# Mutations in a nanobody modelled against a Methanobrevibacter antitoxin

The starting design is a 126-residue nanobody (VHH) set against a largely helical face of an antitoxin from Methanobrevibacter, possibly a single domain of that protein. All structures and outcomes here come from computation, and none has been measured.

Target sequence: MSFESCLKTLMTTEKPIFYKKGRHGEKIPITNREQAIKKFIACEYGAIYENDAQVEILDYDEIDWLS

Starting design: EVQLQASGGGLVQAGGSLRLSCAASGRTFSKGLRAWFRQAPGKEREFVTAIRLSRGRTSYTDSVKGRFTISRDNAKNTVYLEMNSLKPEDTAVYYCATYDLDSEISVSSFEGLFYWGQGTQVTVSS

This is the structural model for those sequences.
């Protein structure tokens, strides 16, 4: 998913948004759209995962990102 | 409070190169991102590339990957866009934009996330 598509997803989704630090972190709900966008931009190696139920902001470190 | 000055545009033949600059002045910040957008005549403004100000991770739209490189000079508060292998399709006004993680933003539009500078014209002839 491109950087632009990730931002647009966070701006428009009706699904619940969660934040996850690394592949083993707990999912933390984010209920404020502005905070979700800020959180994604603050993640140097951030990605968005979306399924039918939810959107996740995945905050990888560099090693997780490359693997 | 932040002021962005984009420069370096011009006329170039297809296959040529240009380097754009985006200098920031006024209130500056170390968190957030600097981005380049472009708008061709009769088209909507589109995302080109961004660099995160913290550790410098870059993102590119697919049509410029491998041809364009974004970089930064934190001492000068300036971001550059090196454009190589230019095509007539790259003809547009190029806009520098910035997002400050510490500021309030409007989430009602994608363009409202950013503070915008003046544009610089890039024209690529065949």
């Amino acid at each position: 998913m491109s950087f632009e598509s990730c931002l647009k997803t966070l701006m428009t989704t009706e699904k619940p948004i969660f934040y996850k630090k690394g592949r083993h972190g707990e999912k933390i709900p984010i209920t404020n759209r502005e905070q979700a966008i800020k959180k994604f931009i603050a993640c140097e190696y951030g990605a968005i995962y979306e399924n039918d139920a939810q959107v996740e902001i995945l905050d990888y470190d560099e090693i997780d990102w490359l693997s | 409070e932040v002021q962005l000055q984009a420069s370096g545009g011009g006329l170039v033949q297809a296959g040529g190169s240009l380097r754009l600059s985006c200098a920031a002045s006024g209130r500056t910040f170390s968190k957030g991102l600097r981005a380049w957008f472009r708008q061709a005549p009769g088209k909507e403004r589109e995302f080109v590339t961004a660099i995160r100000l913290s550790r410098g991770r870059t993102s590119y739209t697919d049509s410029v990957k491998g041809r364009f490189t974004i970089s930064r000079d934190n001492a000068k508060n300036t971001v550059y866009l090196e454009m190589n292998s230019l095509k007539p399709e790259d003809t547009a006004v190029y806009y520098c934009a910035t997002y400050d993680l510490d500021s309030e933003i409007s989430v009602s539009s994608f363009e409202g996330l950013f503070y915008w500078g003046q544009g610089t014209q890039v024209t690529v002839s065949s």

Numbering runs sequentially along each chain, with no antibody scheme applied. The binder's CDR3 lies across target L7, M11, E34, I37, K38 and I41, while CDR2 hydrogen-bonds to the target loop around E44. Binder L33 in CDR1 and F47 in the framework both meet target F3. Each step tests one mutation against the working design, the best so far.

## 1. L to P at position 33

Binder L33 rests against target F3 and I41. With proline there, predicted affinity is lower. The model finds no reliable pose, possibly because proline reaches less far toward these hydrophobic residues and constrains the backbone.

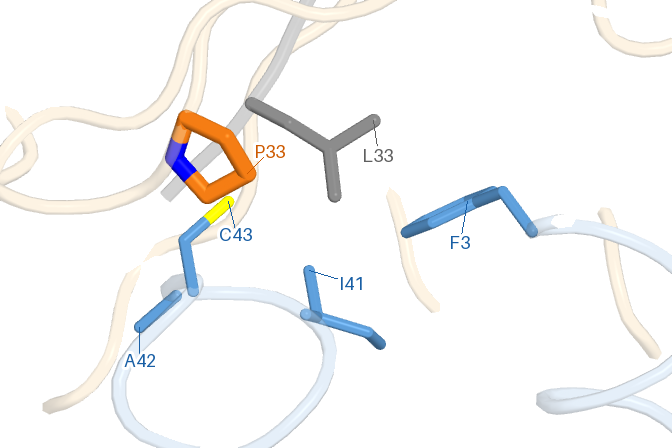
L to P at position 33 near target F3 and I41, with the old side chain gray, the new one orange and target residues blue. The close-ups each come from a single predicted structure, whose polar contacts are dashed; the discussion ignores those that don't recur across predictions.

## 2. L to P at position 113

In CDR3, L113 lies against target M11 and I37. The proline variant is expected to be a much weaker binder. Its placement is uncertain, and the loss of leucine's nonpolar reach, perhaps with a distorted loop, is a likely cause.

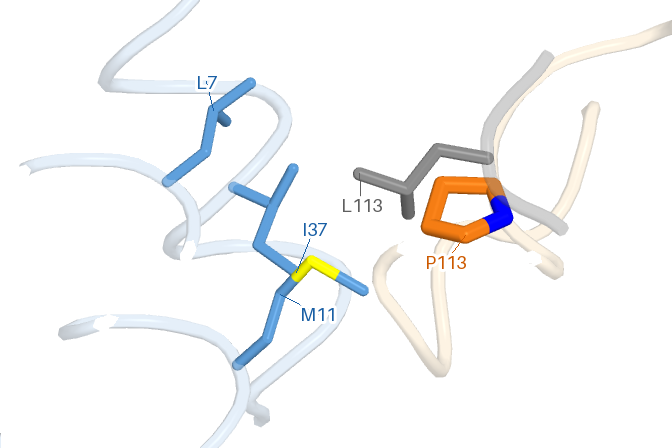
L to P at position 113, with target L7, M11 and I37.

## 3. L to E at position 101

CDR3 residue L101 contacts target K38, I41 and A42. Glutamate leaves predicted affinity about level, and L101 stays. E101 only grazes K38 and A42, while binder I105 gains contact with K38, which may offset the lost packing.

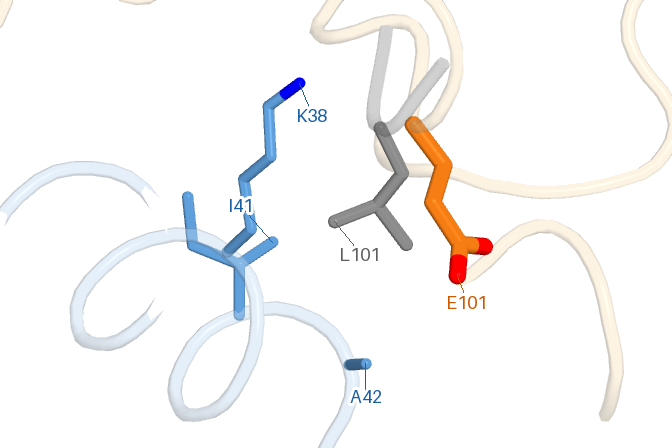
L to E at position 101, with target K38, I41 and A42.

## 4. S to P at position 109

Binder S109, in CDR3, only brushes target M11. Proline comes out behind in the prediction, and the complex has no dependable pose. Lost contact explains little, so the change may disturb the loop beside binder F110.

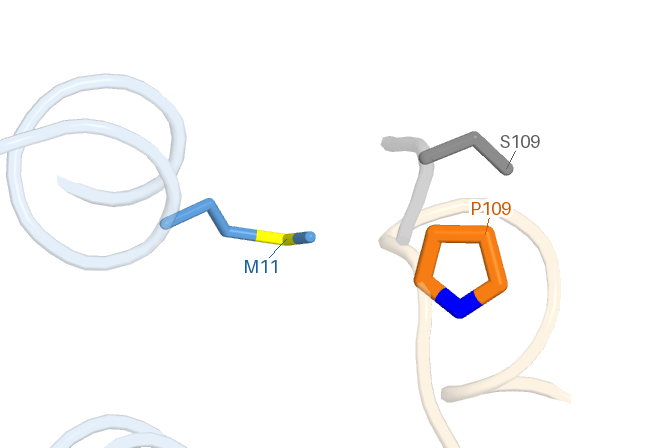
S to P at position 109, with target M11.

## 5. Y to K at position 99

Y99 of CDR3 sits against target I41. Predicted affinity is lower with lysine. No convincing pose emerges, plausibly because a charged group is poorly suited to the hydrophobic surface of isoleucine.

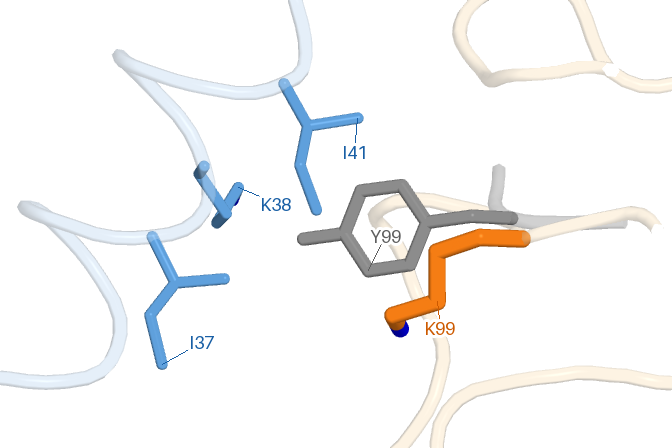
Y to K at position 99, with target I37, K38 and I41.

## 6. S to M at position 109

Methionine replaces binder S109, which makes only glancing contact with target M11. This variant is expected to be a weaker binder, and it cannot be placed with confidence. Together with the proline result, this suggests that the loop prefers a small, polar residue here.

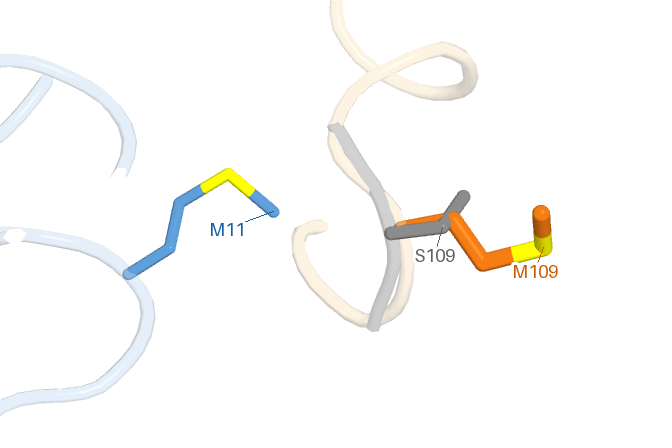
S to M at position 109, with target M11.

## 7. R to K at position 52

In CDR2, R52 contacts target F3 and E44 and hydrogen-bonds to the backbone of I41 and C43. Lysine comes out ahead in the prediction and enters the working design.

K52 keeps the F3, E44 and C43 contacts, now lies against I41, and bonds to the backbone of F40 in place of I41. Binder R57 and S59 gain contacts with F3, although F47 loses F3 and L113 loses I37. Lysine's compact charged tip may fit among the backbone carbonyls at this helix end better than arginine's broad one.

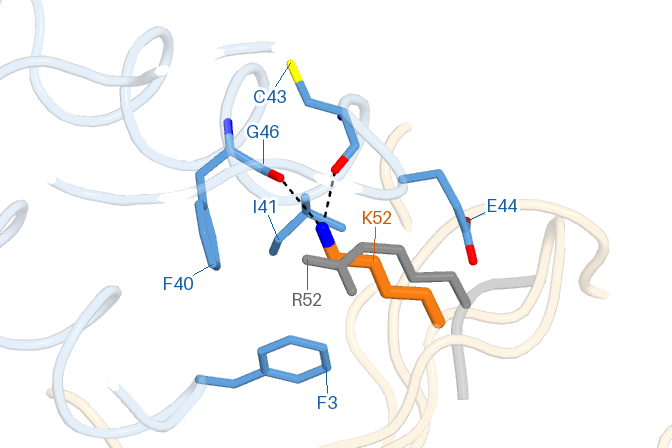
R to K at position 52, with target F3, F40, I41, C43 and E44.

## 8. S to R at position 59

CDR2 residue S59 touches target F3 and hydrogen-bonds to its backbone. With arginine, predicted affinity is far lower. The model settles on no reliable arrangement, suggesting that a long, charged side chain is hard to accommodate beside F3.

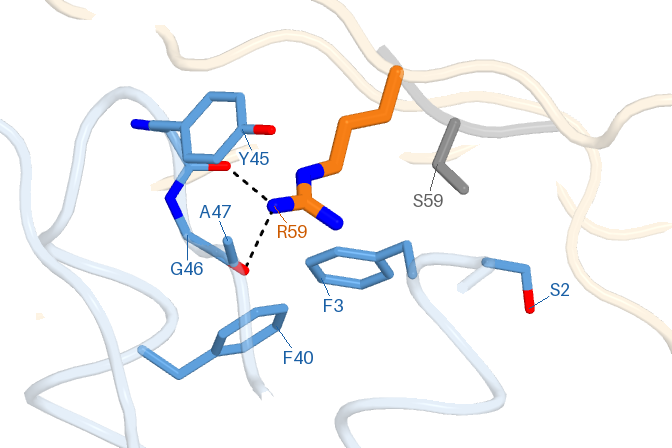
S to R at position 59, with target S2, F3, F40 and Y45.

## 9. G to P at position 56

The backbone of binder G56 hydrogen-bonds to target E44. The proline variant is expected to be a weaker binder. P56 makes no lasting contact, and K52 loses its F40 bond and its packing with I41 and E44, though binder R55 gains a salt bridge to E44. Proline has no backbone NH to donate, which probably unsettles the loop's hold.

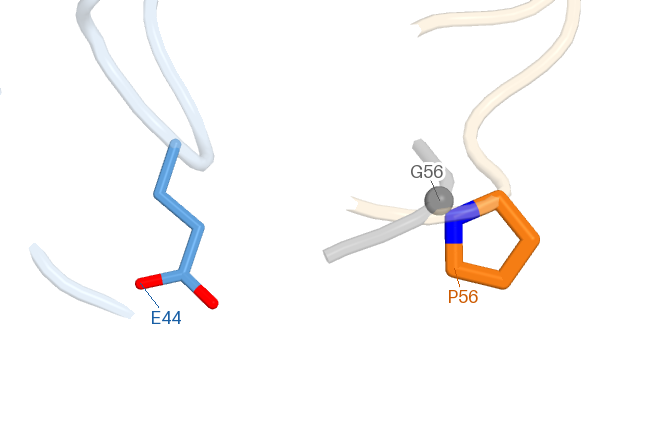
G to P at position 56, with target E44.

## 10. S to Y at position 59

Tyrosine replaces binder S59, which meets target F3 through packing and a backbone hydrogen bond. It comes out behind in the prediction. Y59 still touches F3 but lacks the bond, and despite gains elsewhere, binder K52 and R57 both lose F3. The large ring may crowd its neighbours.

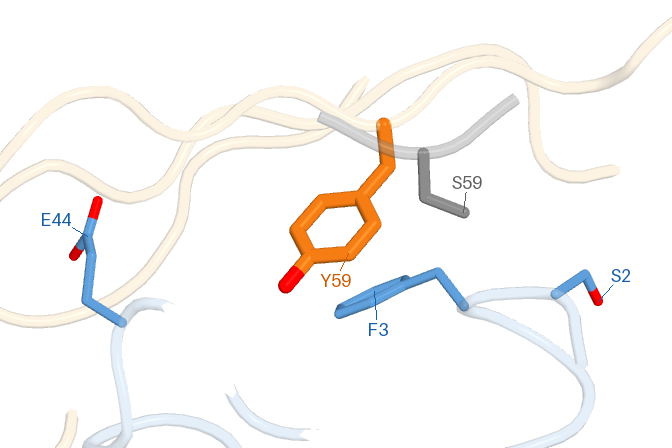
S to Y at position 59, with target S2, F3 and E44.

## 11. L to Y at position 113

In the working design, L113 packs against target M11. Predicted affinity is lower with tyrosine. Y113 reaches both M11 and I37, but binder V107 loses I37, so the bulkier side chain may simply displace a neighbour.

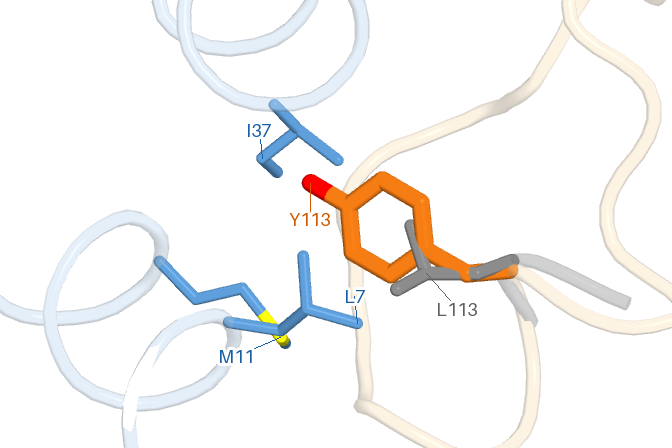
L to Y at position 113, with target L7, M11 and I37.

## 12. S to T at position 108

Binder S108 sits in CDR3 at the fringe of target M11. The prediction is essentially unchanged with threonine, and serine is retained. T108 is just as peripheral, so its extra methyl group probably has little to engage.

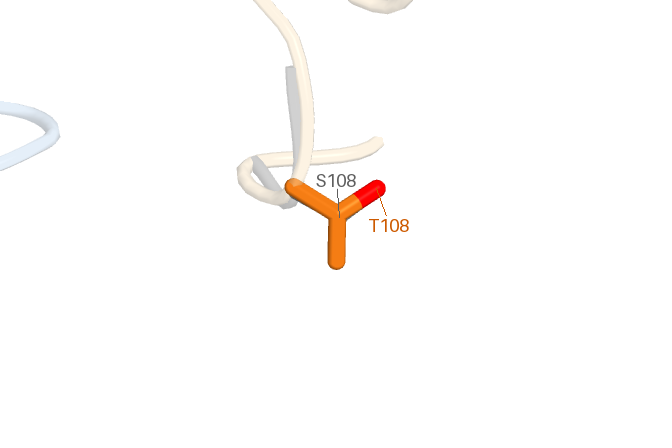
S to T at position 108, with no target residue near enough to be drawn.

## 13. L to F at position 33

Binder L33 packs between target F3 and I41. With phenylalanine, the design is expected to be a weaker binder. F33 keeps both partners, but contacts shift around it: K52 trades its F40 bond for one to I41 and stops packing there, R57 loses F3, and F47 and L113 regain contacts. Given the proline result too, leucine's size and shape seem to matter.

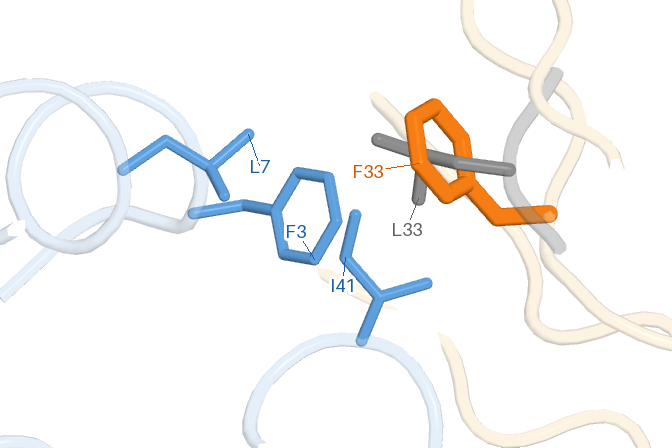
L to F at position 33, with target F3, L7 and I41.

## 14. Y to L at position 99

Binder Y99 leans on target I41. Leucine comes out far ahead in the prediction and joins K52 in the working design.

L99 also contacts I41. Binder I105 gains target K38 and L113 gains L7, while V107 loses I37. A smaller, wholly nonpolar side chain may seat CDR3 better than tyrosine or lysine does, though these modest shifts do not fully explain so large an effect.

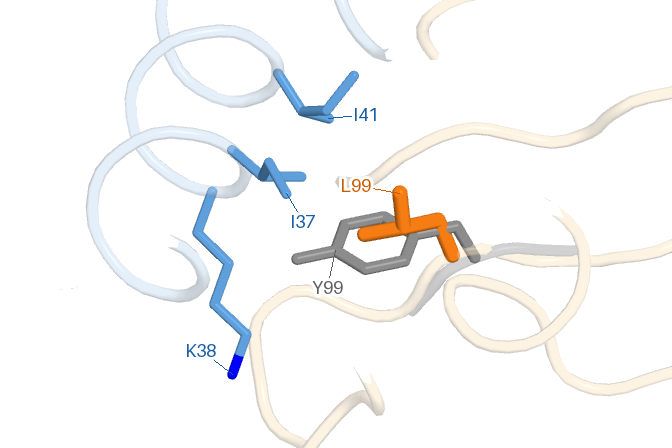
Y to L at position 99, with target I37, K38 and I41.

## 15. K to S at position 52

Binder K52 now contacts target F3, I41 and E44 and hydrogen-bonds to the backbone of F40, C43 and E44. Predicted affinity is far lower with serine. S52 only bonds to E44. Binder G56 and R57 lose their backbone bonds to E44, and R57 leaves W65, although R55 finds a salt bridge with target D61. Serine probably lacks the length and charge to anchor CDR2.

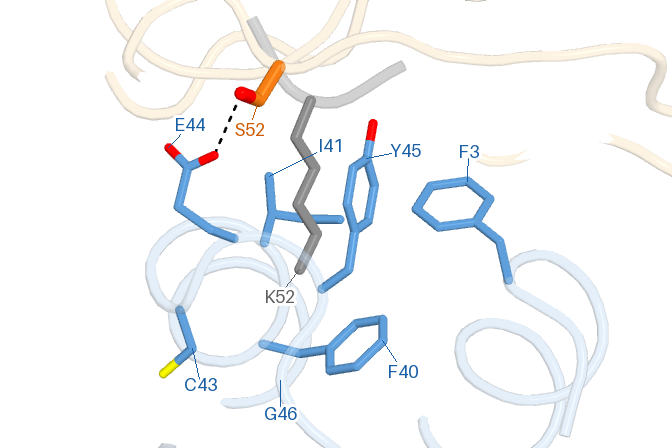
K to S at position 52, with target F3, F40, I41, C43 and E44.

## 16. S to T at position 59

Binder S59 lies against target F3, bonded to its backbone. Threonine comes out roughly even in the prediction and is not adopted. T59 keeps the packing without the bond, F47 regains F3, and K52 loses contacts with F3, F40 and I41. Set beside arginine and tyrosine, this suggests that small size matters more here than the hydrogen bond.

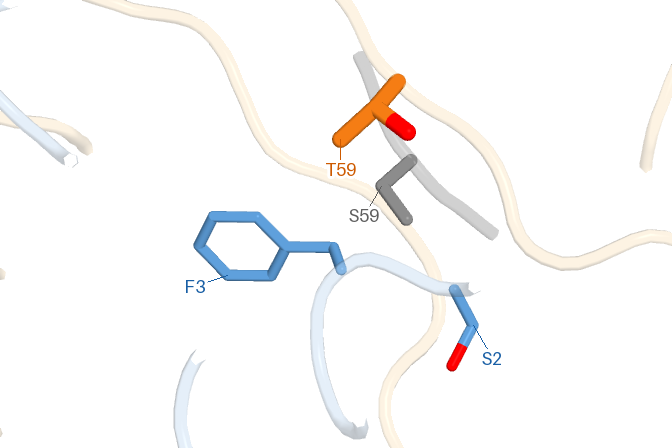
S to T at position 59, with target S2 and F3.

## 17. L to G at position 113

Binder L113 at this stage covers target L7, M11 and I37. The glycine variant is expected to be a much weaker binder. It yields no trustworthy pose, presumably because removing the side chain exposes this hydrophobic patch and loosens the loop.

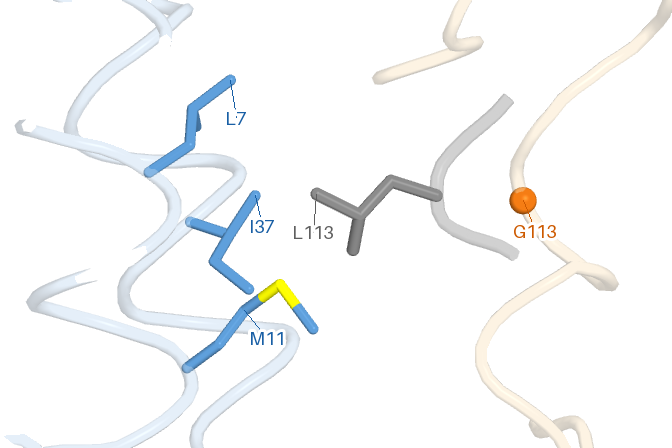
L to G at position 113, laid onto the earlier design's pose, with target L7, M11 and I37.

## 18. E to N at position 104

CDR3 residue E104 skims target E34 and K38. Asparagine makes little difference to predicted affinity, so glutamate stays. N104 remains marginal, and binder R55 gains contact with target Y45. Charge at this edge appears unimportant.

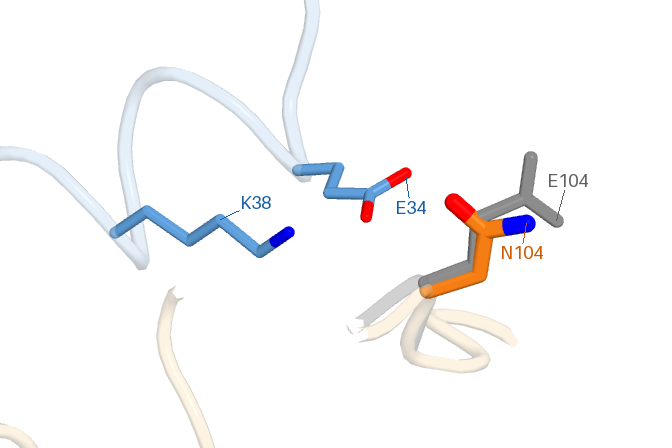
E to N at position 104, with target E34 and K38.

## The final design

The best design carries R to K at position 52 and Y to L at position 99. It is expected to be a much stronger binder than the start, and its interface is modelled with confidence.

Final design: EVQLQASGGGLVQAGGSLRLSCAASGRTFSKGLRAWFRQAPGKEREFVTAIKLSRGRTSYTDSVKGRFTISRDNAKNTVYLEMNSLKPEDTAVYYCATLDLDSEISVSSFEGLFYWGQGTQVTVSS

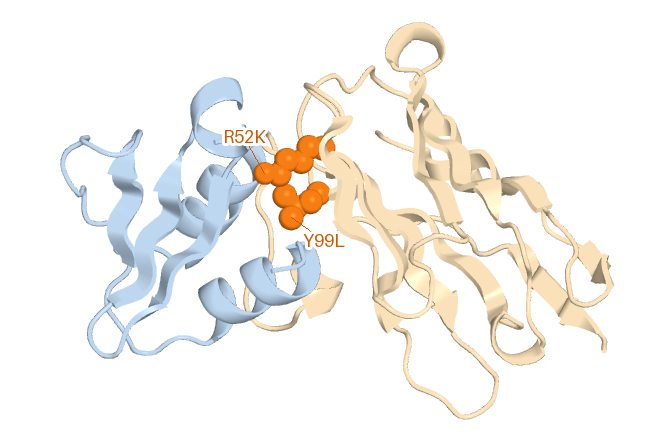
The whole final complex, with the target pale blue, the binder pale orange and the side chains that differ from the start as orange spheres.

## What the predictions favor

Against the hydrophobic surface of target F3, L7, M11, I37 and I41, the predictions favor leucine at binder positions 33, 99 and 113. Aromatic rings fare worse at each, as do proline at 33 and 113, glycine at 113 and lysine at 99. Binder I105, V107 and F110 also pack against the target helices but are untested.

At the target's F40 to E44 segment, the predictions favor lysine at binder position 52, ahead of arginine and far ahead of serine. The CDR2 backbone from 55 to 57 hydrogen-bonds to E44, and glycine at 56 is preferred to proline. Position 59 does best with a small residue, serine or threonine, and 109 with serine over proline or methionine. Positions 101, 104 and 108 each tolerate the one substitution tried, without predicted gain.